Mutating a minibinder against a Halothiobacillus acyltransferase

The target is an acyltransferase from Halothiobacillus.

Target sequence: MTLKTLVKILNTLGDIAIRNAIHPKFRAWLLRLFGASVGVNVRIHSCRFMNFEQGFKNIILADGVYIGTDVLIDCAYLLNIGKRTTISARTILITHSDPGTSKGNAIAKIYPAKKTGVFIGNDCWIGVGVIILDGSVINDRCLVAAGSIVTGNALEKESLYAGSPAVFKKKINFNS

Starting minibinder: RSRREREAFDLRSARDLVENGDEALAEGEDPMTRSAYQFAGRLLRRYARRNPDAARQLADLDRRVRRFERELRRRR

The predicted pose of the binder on its target:
Amino acid sequence: MTLKTLVKILNTLGDIAIRNAIHPKFRAWLLRLFGASVGVNVRIHSCRFMNFEQGFKNIILADGVYIGTDVLIDCAYLLNIGKRTTISARTILITHSDPGTSKGNAIAKIYPAKKTGVFIGNDCWIGVGVIILDGSVINDRCLVAAGSIVTGNALEKESLYAGSPAVFKKKINFNS
Amino acid sequence: RSRREREAFDLRSARDLVENGDEALAEGEDPMTRSAYQFAGRLLRRYARRNPDAARQLADLDRRVRRFERELRRRR
Repeated sequence: MTLKTLVKILNTLGDIAIRNAIHPKFRAWLLRLFGASVGVNVRIHSCRFMNFEQGFKNIILADGVYIGTDVLIDCAYLLNIGKRTTISARTILITHSDPGTSKGNAIAKIYPAKKTGVFIGNDCWIGVGVIILDGSVINDRCLVAAGSIVTGNALEKESLYAGSPAVFKKKINFNS
Repeated sequence: RSRREREAFDLRSARDLVENGDEALAEGEDPMTRSAYQFAGRLLRRYARRNPDAARQLADLDRRVRRFERELRRRR
């Protein structure tokens, strides 16, 4: 058995262990044990991973991050989630795009595969069922409305974004 | 969405990312520092060949990255 195969088996066992953890903080600890960078007071509810065969080292969750139920995390490239950010249930985080393995696919010739990752800053609130595509940069203190699709663009800090594609709606006033 | 508007927005975002990286560096949060600088660089490189301000910001970021990398090696 090759080293490469052994590593894939260990990462698969890691995925199984993390998915079946009974407590959100314990799941966060397991994710850290399997190679992710995970801060203190991180809570990870039952979520799903894809592209974890190379491990979990691309995942960076800062202090106080919350990951809701049924969030899908693409481990293929860098995912950064800043301090105290909430990722609500059913959000999909895609760190790469690959138009498939079919040779000669006409779309793939125009839009080649990309692996650009996802950056989400501090104090963000990502709504239920949001889709965040690779290349997206969500700066600090952003609210992304439920059901929105962030299409690989940068979102200005302290702002509300909504829609498919997500567009600027307004600045959020933090001075009361 | 015009190219000039996208460029202006991306350059503002790059500055914000550098600030996030600087804050993470001061707090000793190495993975966050690396990711923030990496994403800032990606945005700046998109425009550096044609925009002198983007090129200056990228040069400054490269100095930050080299400093950060030296600090990491010192810790071993």

All structures and binding effects described here are inferred by computation rather than observed in experiments.

Q: What does E19D, in the binder's first helix, do to the starting design?

A: Predicted affinity is essentially unchanged. Glu19 has no stable contact with the target, and neither does the shorter Asp19, which keeps the negative charge. The starting design remains the current lead.

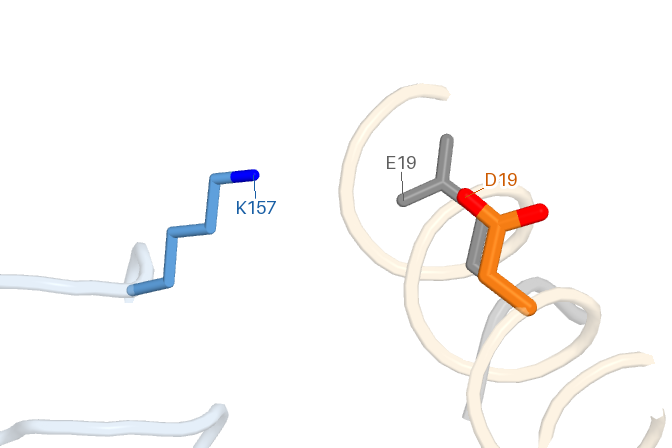
E19D near target Lys157, with the old side chain in gray, the new one in orange and target residues in blue. Dashes in these pictures mark polar contacts in a single prediction; a bond that most other predictions lack is treated as absent in the text.

Q: And what about E19Q at the same position?

A: This mutant also scores about level with the current lead and is not kept. Gln19 drops the charge and still finds no lasting partner. Neither length nor charge seems to matter much here, probably because the side chain takes little part in the interface.

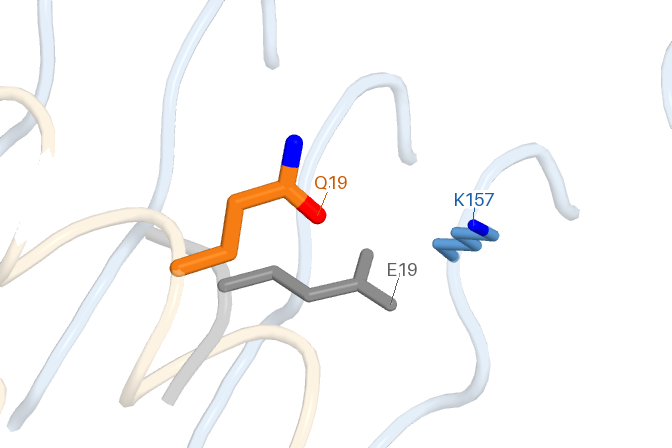
E19Q with target Lys157.

Q: How does P31E, in the binder's second helix, fare?

A: The modelled interface deteriorates. Pro31 rests against target Ser37 and Ile60, whereas the Glu31 mutant cannot be placed on the target with confidence. A compact, nonpolar ring plausibly suits the surface of Ile60 better than a flexible, charged side chain that prefers water.

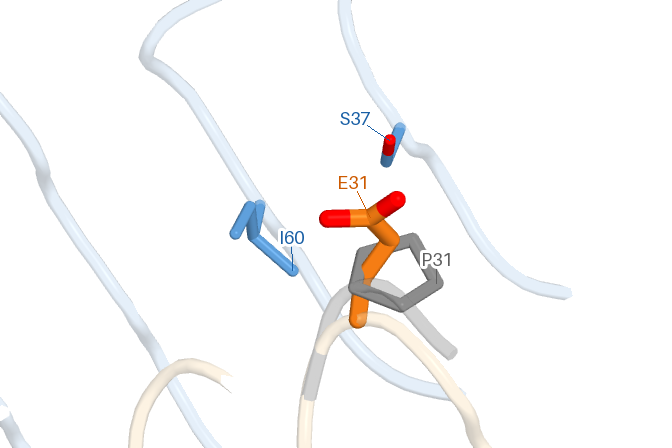
P31E with target Ser37 and Ile60.

Q: What follows from S35W, one turn along that helix?

A: It is expected to reduce affinity. Ser35 lies against Asn80, on a target strand, and forms a hydrogen bond with it. With tryptophan, no reliable bound arrangement emerges. The likely explanation is that the hydroxyl is lost and the large indole has too little room.

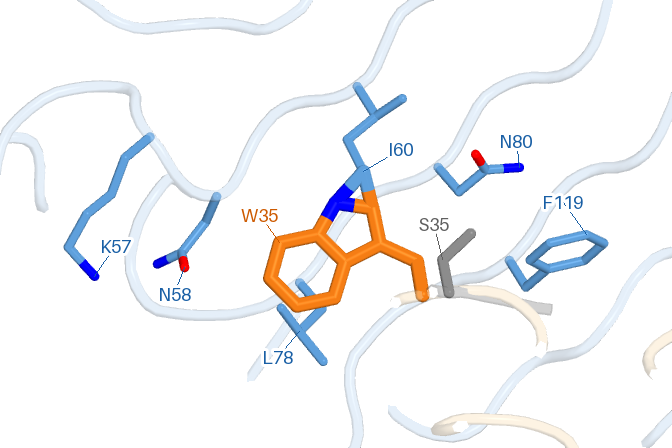
S35W with target Lys57, Asn58, Ile60, Leu78, Asn80 and Phe119.

Q: Back on the first helix, what is the effect of L17I?

A: Predicted affinity hardly moves, so the current lead stays. Leu17 sits on a hydrophobic patch formed by target Phe119 and Val137, and Ile17 touches the same residues. The patch appears to accept either branching pattern in an aliphatic side chain of this size.

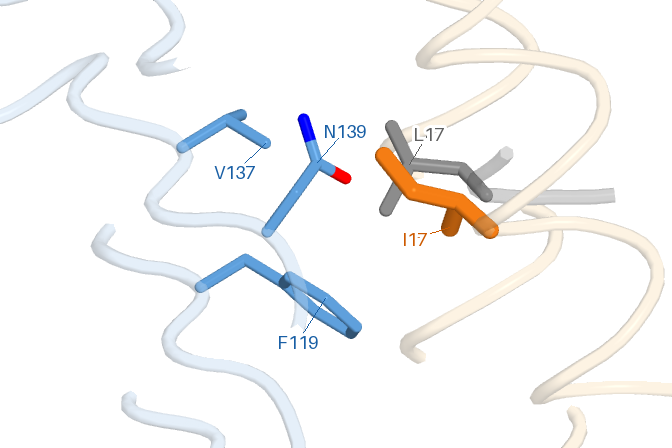
L17I with target Phe119, Val137 and Asn139.

Q: What happens with L17F?

A: The mutant is inferior by the score. Leucine's packing against target Phe119 and Val137 gives way to an uncertain binding mode. Since isoleucine is tolerated, the difficulty probably lies in the size and flat shape of the ring. Being hydrophobic is apparently not enough.

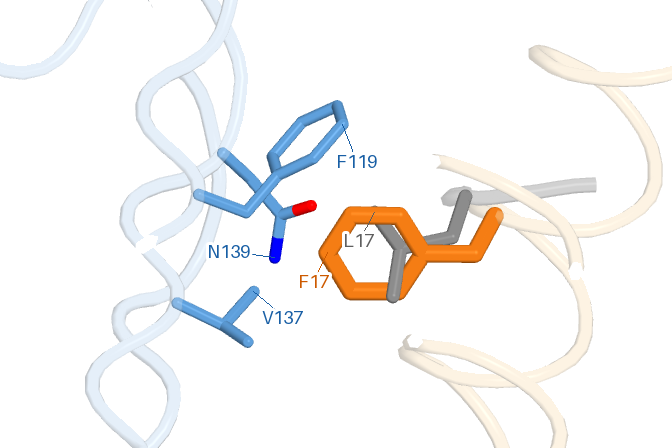
L17F with target Phe119, Val137 and Asn139.

Q: Where does S13F, also in the first helix, leave the design?

A: Predicted affinity decreases. Ser13 makes a hydrogen bond to Asn139 in a target loop, and the Phe13 mutant has no dependable modelled position on the target. Phenylalanine cannot replace that bond, and its bulk may hold the helix away from the loop.

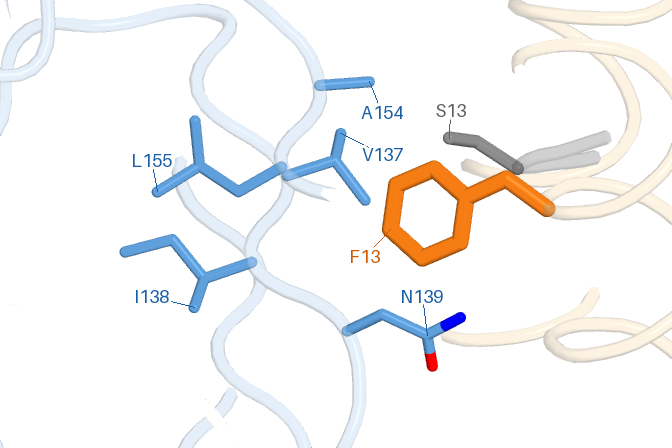
S13F with target Val137, Ile138, Asn139, Ala154 and Leu155.

Q: How does F39Y, in the second helix, compare with the current lead?

A: The modelled interface gets worse. Phe39 lies across target Gly117, Val118 and Phe119, but with tyrosine the complex is no longer confidently predicted. The only addition is a hydroxyl, which suggests a close fit with no room or partner for a polar tip.

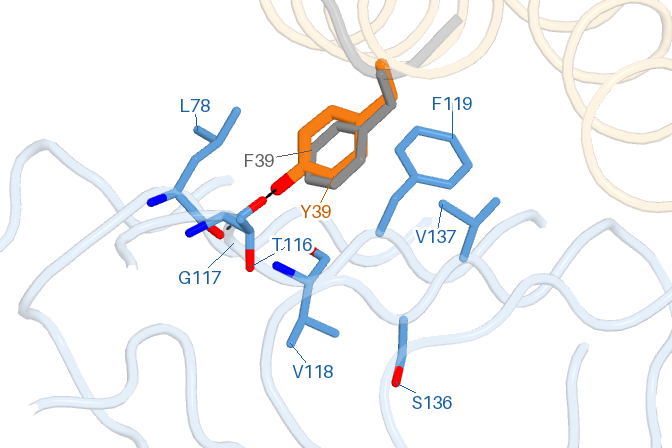
F39Y with target Leu78, Thr116, Gly117, Val118, Phe119, Ser136 and Val137.

Q: What does N20L do in the first helix?

A: A fall in affinity is predicted. The amide of Asn20 forms a hydrogen bond with Asp140 in a target loop, while the leucine mutant settles into no convincing placement. Leucine is similar in size but nonpolar, so it would leave the target carboxylate without this partner.

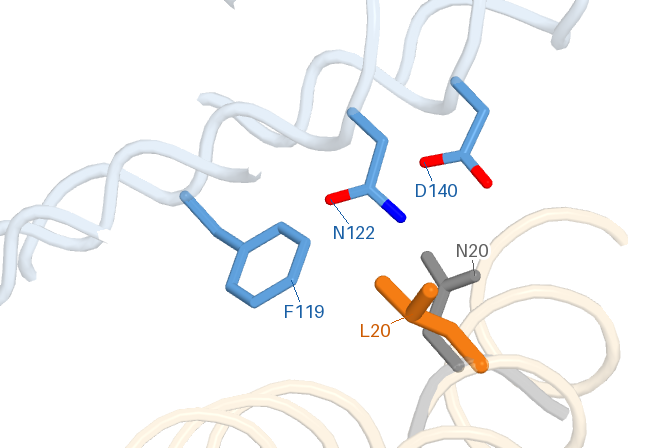
N20L with target Phe119, Asn122 and Asp140.

Q: And N20M?

A: It too is expected to reduce affinity, and how it would dock is unclear. Methionine is more flexible than leucine, but its side chain likewise cannot donate a hydrogen bond to target Asp140. Together, these mutants suggest that the polar contact is what matters at position 20.

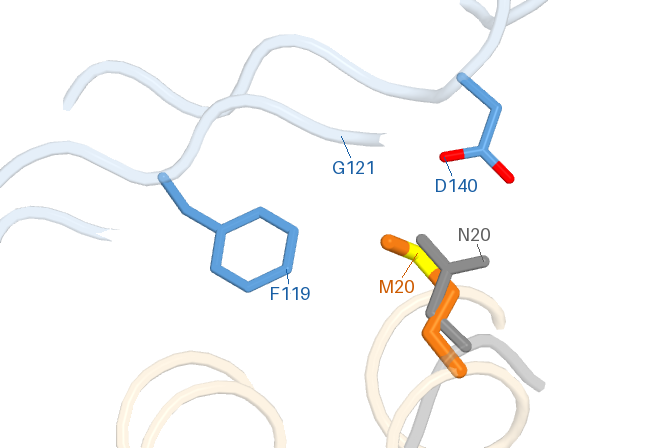
N20M with target Phe119, Gly121 and Asp140.

Q: Returning to the second helix, what comes of F39L?

A: This mutant is inferior to the current lead by the score, and its bound orientation is uncertain. Leucine remains hydrophobic but probably covers less of target Gly117, Val118 and Phe119. Taken with the tyrosine result, this points to a site matched to a plain aromatic ring.

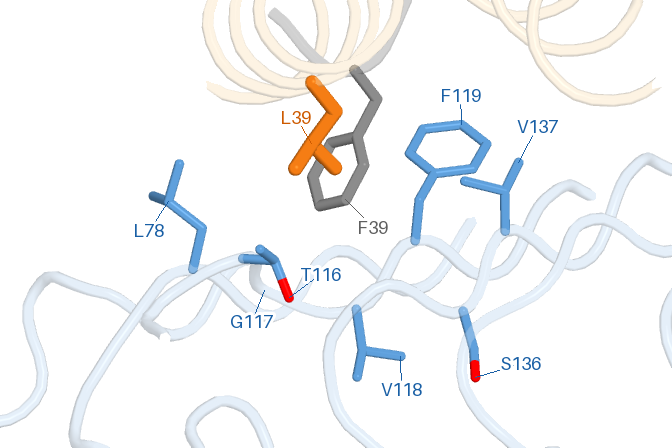
F39L with target Leu78, Thr116, Gly117, Val118, Phe119, Ser136 and Val137.

Q: What is the effect of E27Q, at the end of the first helix?

A: The modelled interface improves, and this mutant becomes the current lead. Glu27 forms a salt bridge with target Lys83, and Gln27 keeps the same partner through a hydrogen bond. The contacts alone do not explain the gain. One possibility is that binder Glu29, which already pairs with Lys83, makes another negative charge unnecessary, while a neutral amide is easier to remove from water.

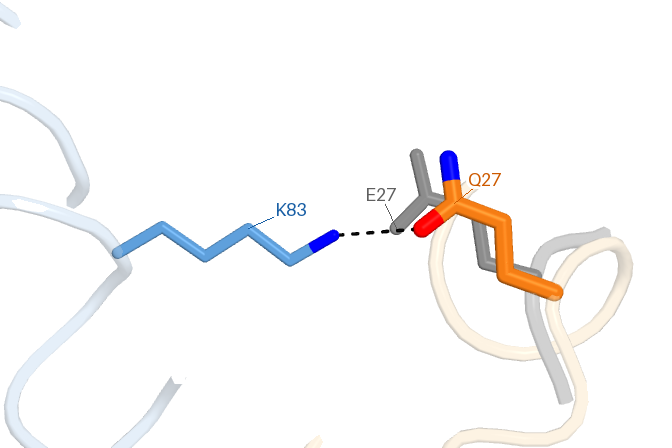
E27Q with target Lys83.

Q: With Gln27 in place, what does M32Q in the second helix do?

A: Predicted affinity increases greatly, and the current lead now carries E27Q+M32Q. Met32 touches target Ile60 and Ala62, whereas Gln32 retains only Ile60. No new bond appears to account for so large an effect. Perhaps the spot is partly exposed, so that glutamine can lean its methylene groups on Ile60 while its amide stays in water.

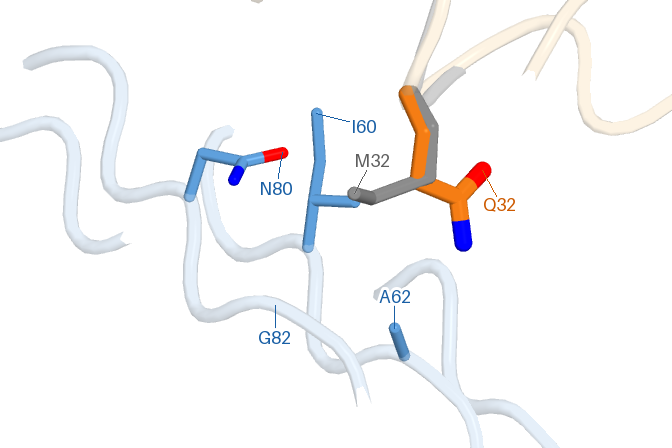
M32Q with target Ile60, Ala62, Asn80 and Gly82.

Q: What happens when E23Y is added in the first helix?

A: The modelled interface deteriorates, so the mutation is dropped. Neither Glu23 nor Tyr23 holds a consistent contact with the target. Elsewhere, binder Gln32 gains contact with target Ala62, and binder Gln27 loses its hydrogen bond to target Lys83. The mutation may act indirectly, shifting the binder enough to trade a useful polar bond for less valuable packing.

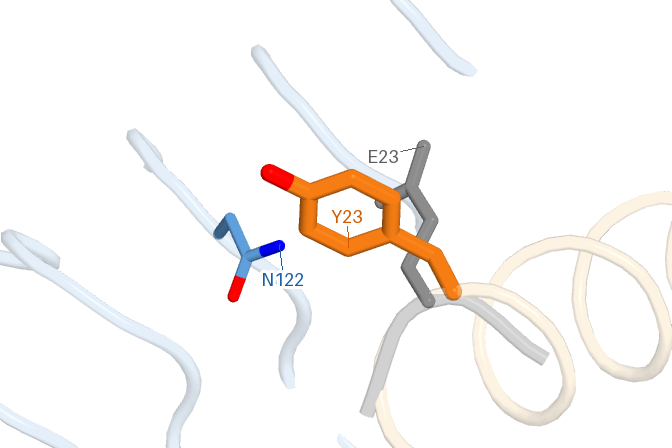
E23Y with target Asn122.

Q: How does F9V, early in the first helix, affect the current lead?

A: It is expected to enhance affinity by a large margin, and it is kept. Phe9 contacts target Ala154, Leu155 and Glu156 in the starting design, but in the current lead it only grazes Glu156. Val9 nestles against both Ala154 and Glu156. The smaller side chain may let the helix sit more snugly against this target loop.

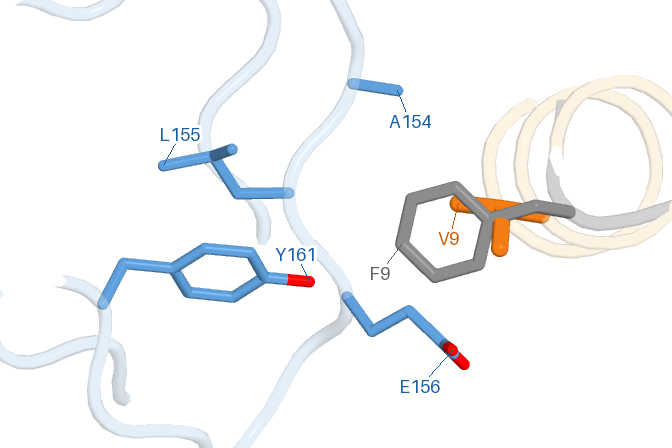
F9V with target Ala154, Leu155, Glu156 and Tyr161.

The best design overall carries F9V+E27Q+M32Q. It is far superior to the start by the score, and its interface is confidently predicted.

Final minibinder: RSRREREAVDLRSARDLVENGDEALAQGEDPQTRSAYQFAGRLLRRYARRNPDAARQLADLDRRVRRFERELRRRR

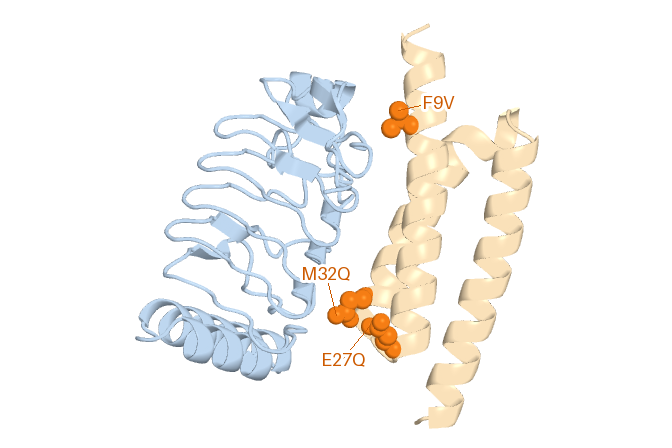
The final complex, with the target in pale blue, the binder in pale orange and the side chains that differ from the start as orange spheres.

Q: What does this target want from a binder?

A: The predictions favor a closely fitted hydrophobic center around target Phe119, which binder Leu17, Ala36 and Phe39 all touch. Position 17 takes leucine or isoleucine. Position 39 does best with phenylalanine, which also covers target Gly117, Val118 and, in the final model, Leu78. Nearby, binder Pro31 and Gln32 rest on target Ile60, and valine at position 9 suits the loop bearing target Ala154 and Glu156.

Around this center, the predictions favor polar partners: binder Ser13 for target Asn139, Asn20 for Asp140, Ser35 for Asn80, and a neutral Gln27 for Lys83. The final model also has salt bridges from binder Arg12 to target Glu156, Asp16 to Lys157 and Glu29 to Lys83, although Glu29 sits close to the like charge of target Asp63. Binder Gln38 forms a hydrogen bond with target Tyr77, and binder Arg42 with the backbone of target Thr116. These binder residues were never mutated, so their individual contributions are unknown.

The changes to avoid, according to the predictions, are bulky aromatics at binder positions 13, 17 and 35, tyrosine at 23, nonpolar replacements for Asn20, glutamate at 31, and tyrosine or leucine at 39. Position 19 seems indifferent to the conservative changes tried. The largest predicted gains come from replacing a large hydrophobic side chain with a smaller one at position 9 and a more polar one at position 32.